# Substitutions in a minibinder against an HTH luxR-type domain-containing protein

The target was an HTH luxR-type domain-containing protein from Actinomycetes, possibly a single domain of it.

Target sequence: MRPRHHDPLARLTPREREVLESMAQGLTNQAIAAALTVSERAVEKHIGNIFTKLDLPPSDTHHRRVSAVLRLKG

Starting binder sequence: SREEFERAMREFARYATPAMQRNLVPNLRGYYRWLRRRARRRGEPLSEERALRSLTDFIELLLSFVLERRRREAAAQ

Structure prediction before any mutation:
Amino acid sequence: MRPRHHDPLARLTPREREVLESMAQGLTNQAIAAALTVSERAVEKHIGNIFTKLDLPPSDTHHRRVSAVLRLKG
Amino acid sequence: SREEFERAMREFARYATPAMQRNLVPNLRGYYRWLRRRARRRGEPLSEERALRSLTDFIELLLSFVLERRRREAAAQ
């Protein structure tokens, strides 16, 4: 399945995408905070927002495939 | 389902860099802890089936990022 058509990344802000990239590469919250020049608390908030957006219910306004991609749950 | 989880793991390994692959399990553990904390706050049980579905979703999010990055790099050629 191609993620592009129902890209879960579309819900993430640019800062949240930077945080996600850093997490994927193994940076600790402390290292992410240093790299982005923000507090560790801000990093924790961004991570929580990412996880919250990952757990959101699907939108039924456009496509059923959007719901599958947004949930990443199958 | 466990089968979907295992498939997502294999697909991630196919496209992810070695660093991303090494950090997948730590990232899943972090998300799982977040899910447990939220379930505790809400007073709602977190079933194994729901947890596996959520973890699979996180793997697929990371995979989407990897694939987008690869496309962006290819287009820069």

All structures and effects on binding were computed rather than measured, so they may be mistaken.

## Step 1: Tyr31Gln/Arg38Val

Should the binder carry Tyr31Gln/Arg38Val, the prediction ran, its affinity would fall steeply. In helix 2 of the parent, here the starting design, Tyr31 lay against the target's Phe51 and Leu54, and Arg38 formed a salt bridge with target Asp55. The variant could not be placed reliably. Removing an aromatic ring and a complementary charge together probably explained the loss, though their shares could not be separated. The parent was kept.

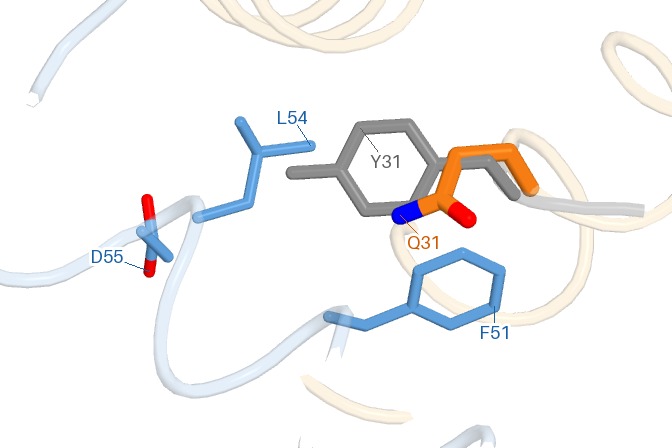
Tyr31Gln, with the old side chain gray, the new one orange, and target Phe51, Leu54 and Asp55 blue. The close-ups each come from a single predicted structure, whose polar contacts are dashed; the text counts only contacts that most of the models share.

## Step 2: Glu60Arg/Arg69His

As a result of Glu60Arg/Arg69His, predicted affinity was lost. Position 60, in binder helix 3, made no lasting target contact with either side chain. The shorter, mostly uncharged His69 gave up Arg69's salt bridge to target Glu21. The binder also shifted, and its Arg38 no longer nestled against target Asp55. Any of these changes may have contributed, and neither substitution was retained.

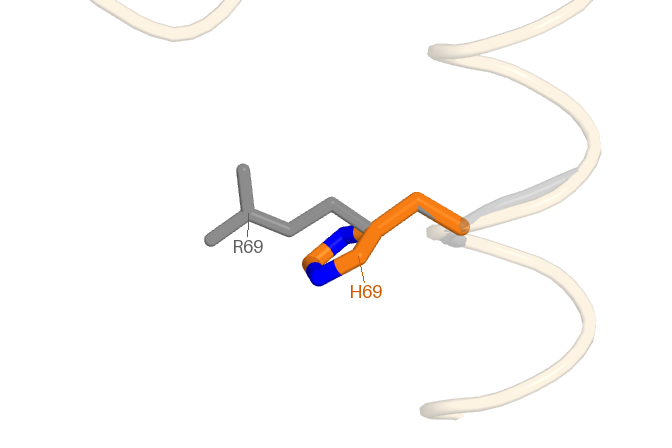
Arg69His, with no target residue near enough to be drawn.

## Step 3: Leu62Lys/Arg71Tyr

As far as modelled binding went, Leu62Lys/Arg71Tyr was highly detrimental. In the parent's helix 3, Leu62 rested on target Leu20, while Arg71 had no consistent partner on the target. No dependable arrangement emerged for the variant, which was dropped. Lysine was the likelier cause, since moving a charge out of water and against a nonpolar surface is costly.

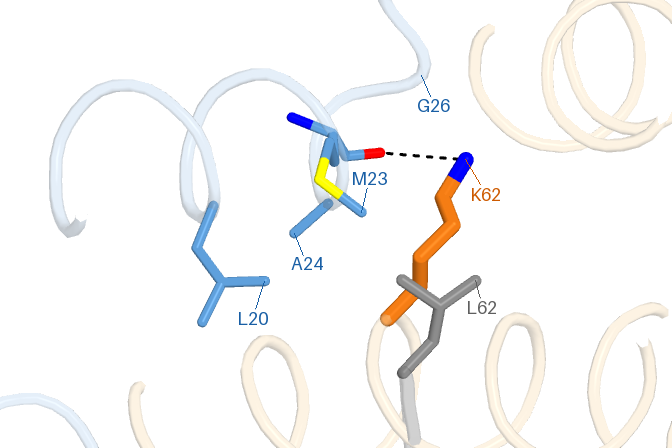
Leu62Lys with target Leu20, Met23, Ala24 and Gly26.

## Step 4: Leu61Ile/Ser64Pro

In the Leu61Ile/Ser64Pro variant, computed binding was weaker than in the parent. The binder's Leu61 had reached target Pro8, Leu9, Leu20 and Leu54; in the shifted complex, Ile61 kept all but Leu20. Binder Pro64 pressed on target Leu9, which serine had only grazed, but proline lacks the backbone hydrogen a helix relies on. A distorted helix 3 or isoleucine's different branching could account for the result. The parent stayed.

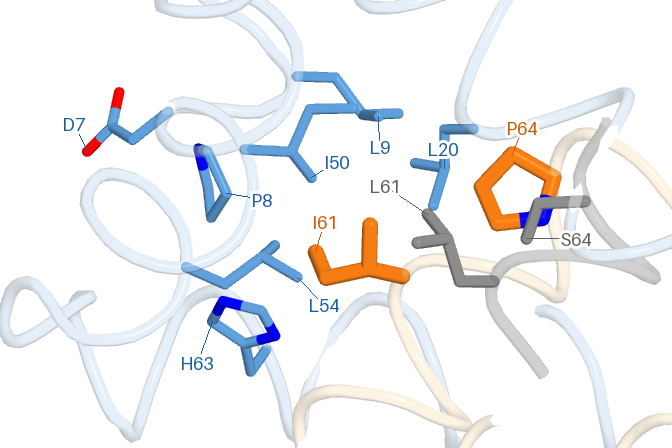
Leu61Ile/Ser64Pro with target residues including Pro8, Leu9, Leu20 and Leu54.

## Step 5: Trp34Phe/Asp57Asn

Were the binder to carry Trp34Phe/Asp57Asn, its affinity would be expected to hold about steady. Its Trp34, in helix 2, had covered target Phe51 and Thr52, whereas the smaller ring met only Phe51. Binder position 57 lost a faint contact with target Leu54. As the binder moved, its Arg69 traded the salt bridge with target Glu21 for a hydrogen bond to Gln25, its Asn27 settled against target Met23, and its Leu61 and Leu62 lost some packing. Gains and losses apparently cancelled, and the pair was not adopted.

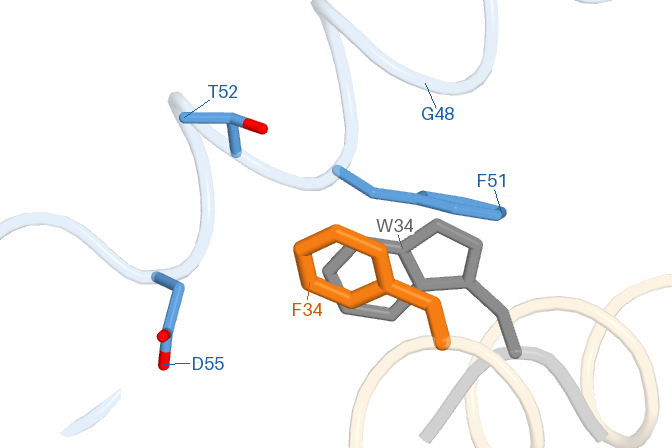
Trp34Phe with target Gly48, Phe51, Thr52 and Asp55.

## Step 6: Ala19Ser/Leu62Asp

Ala19Ser/Leu62Asp resulted in a large loss of predicted affinity. The binder's Ala19, in helix 2, had only skimmed target Ala24 and Gln25, while its Leu62 made hydrophobic contact with target Leu20. The variant found no convincing placement and was discarded. Charges of both signs at position 62 had now accompanied large losses, suggesting a need for a nonpolar side chain, although neither was tested alone.

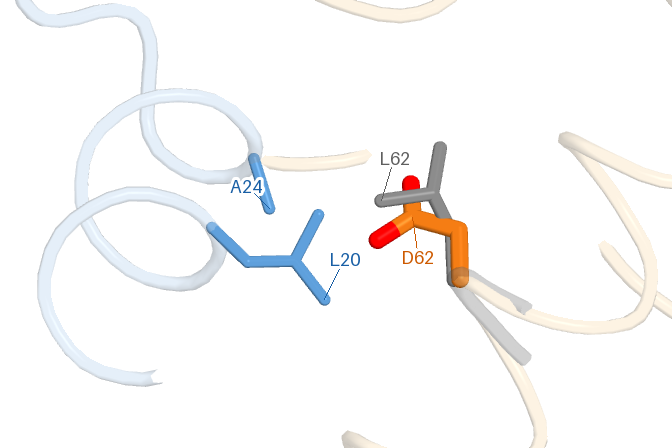
Leu62Asp with target Leu20 and Ala24.

## Step 7: Asn27Ile/Asp57Ser

For binding the target, Asn27Ile/Asp57Ser was predicted to be very harmful. Asn27, in binder helix 2, had hydrogen-bonded to the backbone of target Met23, which an isoleucine side chain cannot do. The variant's position on the target was uncertain. Because binder Asp57 was marginal to the interface and had been replaced without evident harm in step 5, losing Asn27 seemed the main cause. The parent was retained.

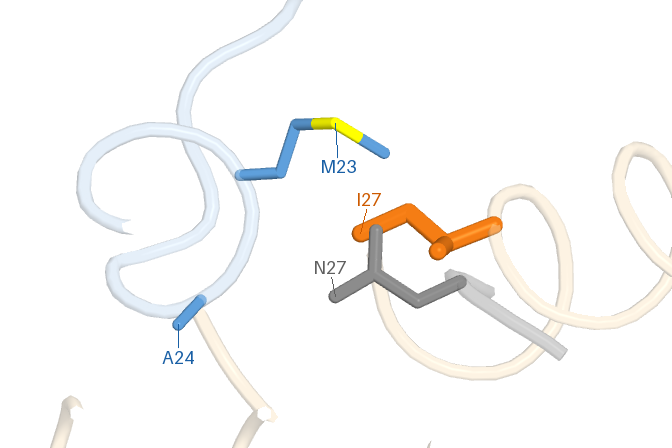
Asn27Ile with target Met23 and Ala24.

## Step 8: Trp34Gln/Glu60Arg

In the Trp34Gln/Glu60Arg variant, modelled binding was about as strong as in the parent. Binder Gln34 still met target Phe51 and added a hydrogen bond to Asp55, while binder Arg60 stayed free of the target. The repositioned binder gained contacts with target Ala24, Gly26 and Asp55, but lost its Leu62 contact with target Leu20 and its Arg69 salt bridge. Position 34 thus appeared able to exchange aromatic bulk for a polar interaction. With no net benefit, the parent stood.

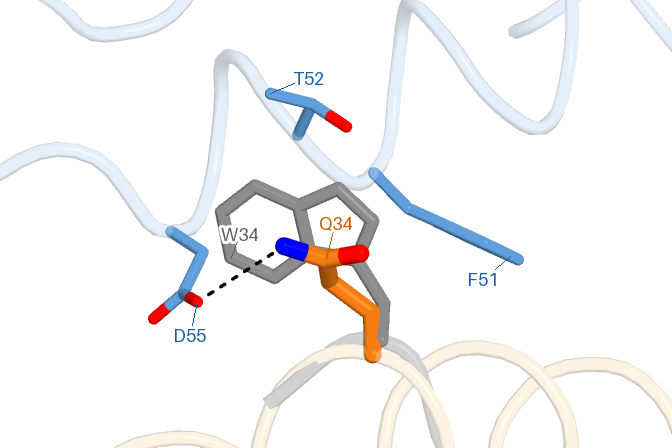
Trp34Gln with target Phe51, Thr52 and Asp55.

## Step 9: Tyr31Leu/Glu68Ile

If the binder carried Tyr31Leu/Glu68Ile, its affinity was predicted to drop sharply. Binder Leu31 reached target Phe51 but no longer Leu54. In helix 3, Ile68 forfeited the salt bridge to target Arg17 and most of the contact with Leu9. The binder shifted, and its Arg69 parted from target Glu21. As in step 1, a large loss accompanied removal of the ring at position 31, hinting that aromatic packing mattered there. The pair was set aside.

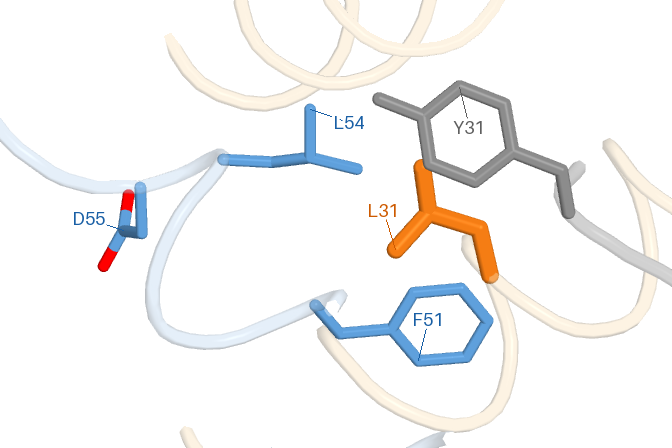
Tyr31Leu with target Phe51, Leu54 and Asp55.

## Step 10: Ser54Arg/Phe65Leu

As a result of Ser54Arg/Phe65Leu, computed affinity was gained. In binder helix 3, Ser54 had scarcely reached target Asp55; the longer, positive arginine formed a salt bridge with it, despite lying near the target's own Arg65. Binder Phe65 had touched target Leu9 and Glu21, whereas leucine fitted against Leu20, Glu21 and Ala24. The new charge pair, the altered fit or both presumably outweighed the loss of binder Arg69's salt bridge. This variant became the parent.

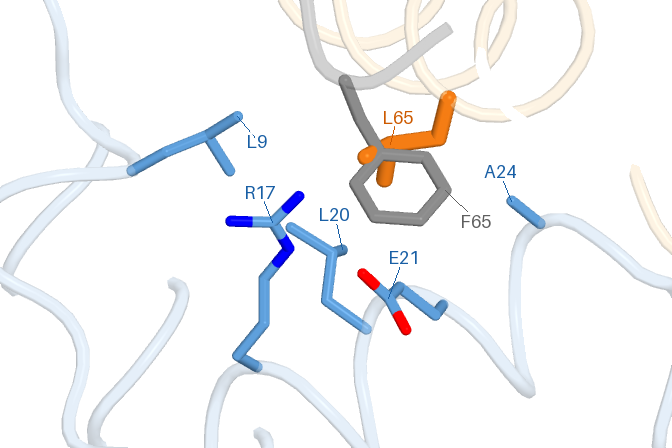
Phe65Leu with target Leu9, Arg17, Leu20, Glu21 and Ala24.

## Step 11: Met20Leu/Arg42Met

As far as predicted binding went, Met20Leu/Arg42Met was strongly detrimental. In the parent's helix 2, Met20 leaned on target Gln25. Leucine touched target Ala24 and Gly26 as well, and the binder changed position, while its residue 42 had no persistent contact before or after. The contacts did not explain so large a loss, and the parent was unchanged.

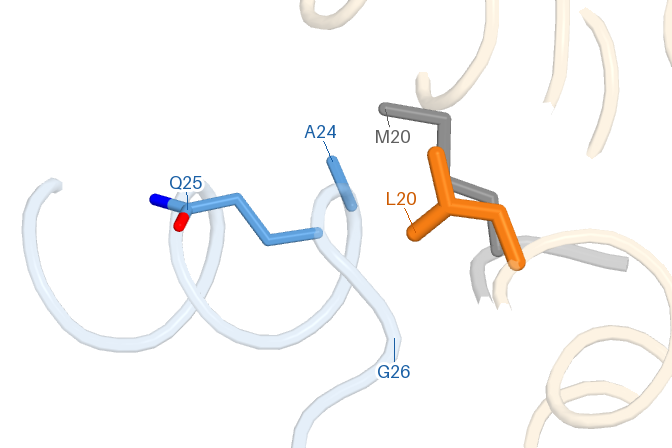
Met20Leu with target Ala24, Gln25 and Gly26.

## Step 12: Met20Ala/Gly30Gln

In the Met20Ala/Gly30Gln variant, the predicted bond with the target was stronger than in the parent. The small Ala20 preserved the binder's contact with target Gln25. Farther along helix 2, Gly30 had merely brushed target Phe51, but glutamine hydrogen-bonded to target Asn29 and lay against Ile47. Binder Val66 also met target Ala24. The new contacts made Gln30 a plausible source of the gain, and replacing glycine may have steadied the helix, but neither substitution was tested alone. Both were carried forward in the new parent.

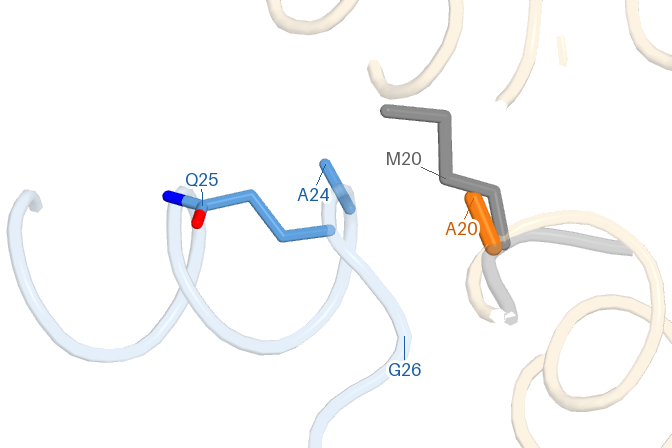
Met20Ala with target Ala24, Gln25 and Gly26.

## Step 13: Gln30Pro/Arg69Leu

Should the binder carry Gln30Pro/Arg69Leu, its expected affinity would fall greatly. Binder Pro30 touched target Phe51 but abandoned Asn29 and Ile47, while binder Leu69 rested on target Gln25 as arginine had. The binder's Asn23 lost its hydrogen bond to the backbone of target Leu27, and new contacts with target Leu20 and Glu21 evidently did not compensate. Proline probably both removed useful interactions and strained helix 2. The variant was dropped.

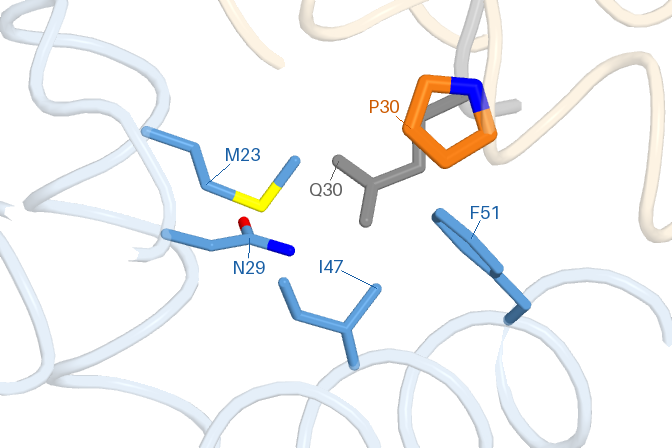
Gln30Pro with target Met23, Asn29, Ile47 and Phe51.

## Step 14: Leu65Gln/Glu68Leu

With Leu65Gln/Glu68Leu, modelled affinity was neither appreciably gained nor lost. Binder Gln65 kept leucine's contacts with target Leu20, Glu21 and Ala24. Replacing binder Glu68 removed a salt bridge to target Arg17 but also a negative charge close to target Glu21, effects that may have balanced. The binder's Tyr31 and Leu62 picked up contacts with target Leu54 and Met23, respectively. The parent remained in place.

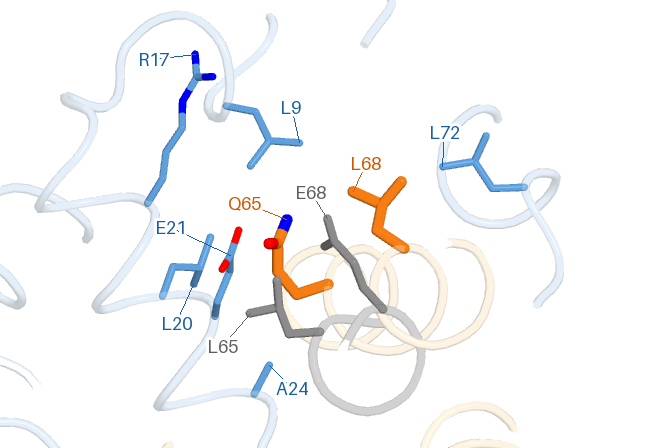
Leu65Gln/Glu68Leu with target residues including Arg17, Leu20, Glu21 and Ala24.

## Step 15: Tyr31Phe/Phe58Val

In terms of computed binding, Tyr31Phe/Phe58Val was severely detrimental. Binder Phe31 maintained the contact with target Phe51. In helix 3, however, the short Val58 no longer reached target Phe51 and Leu54, which the ring had covered. The binder shifted, losing its Asn23 hydrogen bond to target Leu27 and its Val66 contact with target Ala24. Lost hydrophobic bulk at position 58 was the likelier cause, though tyrosine's hydroxyl may also have mattered. Neither substitution was kept.

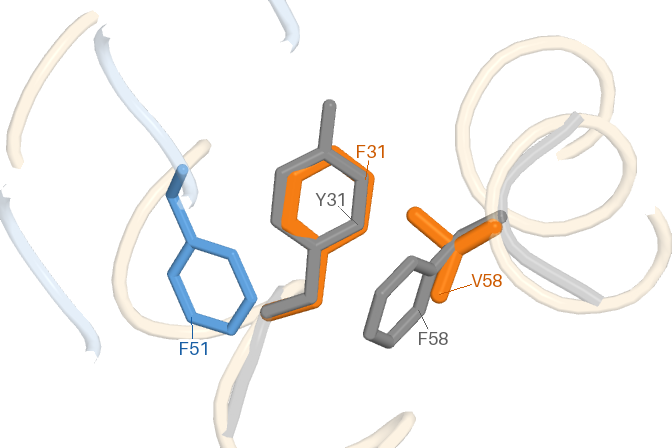
Tyr31Phe/Phe58Val with target Phe51.

## Step 16: Arg42Lys/Glu68Ala

The Arg42Lys/Glu68Ala variant was predicted to bind about as strongly as the parent. Binder position 42 remained out of steady contact, and Ala68 shed both the attraction to target Arg17 and the likely repulsion from Glu21. The binder moved, and its Val66 left target Ala24. As in step 14, binder Glu68 looked dispensable, but the variant did not displace the parent.

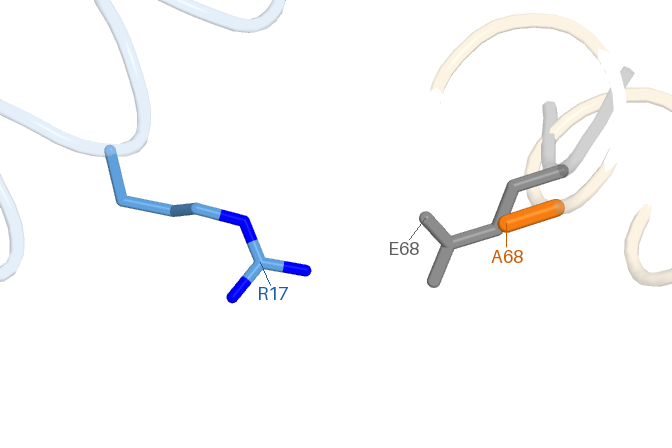
Glu68Ala with target Arg17.

## What the target wants from a binder

The best design came from step 12 and carried Met20Ala/Gly30Gln/Ser54Arg/Phe65Leu. Its predicted binding was far better than that of the starting design, and its interface was modelled with confidence.

Final binder sequence: SREEFERAMREFARYATPAAQRNLVPNLRQYYRWLRRRARRRGEPLSEERALRRLTDFIELLLSLVLERRRREAAAQ

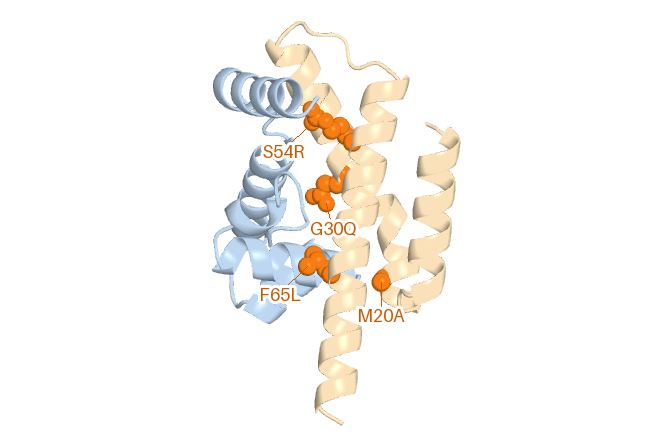
The whole final complex, with the target pale blue, the binder pale orange and the side chains that differ from the start as orange spheres.

The predictions favored a hydrophobic center, with aromatic binder residues 31 and 58 against target Phe51, and leucines 61 and 62 on the surface formed by target Pro8, Leu9, Leu20, Ala24 and Leu54. Around it, they favored amides at binder positions 23, 27 and 30, hydrogen-bonding to the backbone of target Leu27 and Met23 and to Asn29, and arginines at 38 and 54 paired with target Asp55. Alanine at binder position 20 and leucine at 65 accompanied the gains, while 34, 65 and 68 appeared to accept quite different side chains.

The predictions disfavored variants with a charge at binder position 62, no ring at 31 or 58, isoleucine at 27, leucine at 20, or proline within either contacting helix. Because every substitution came paired with another, these preferences at single positions remained inferences.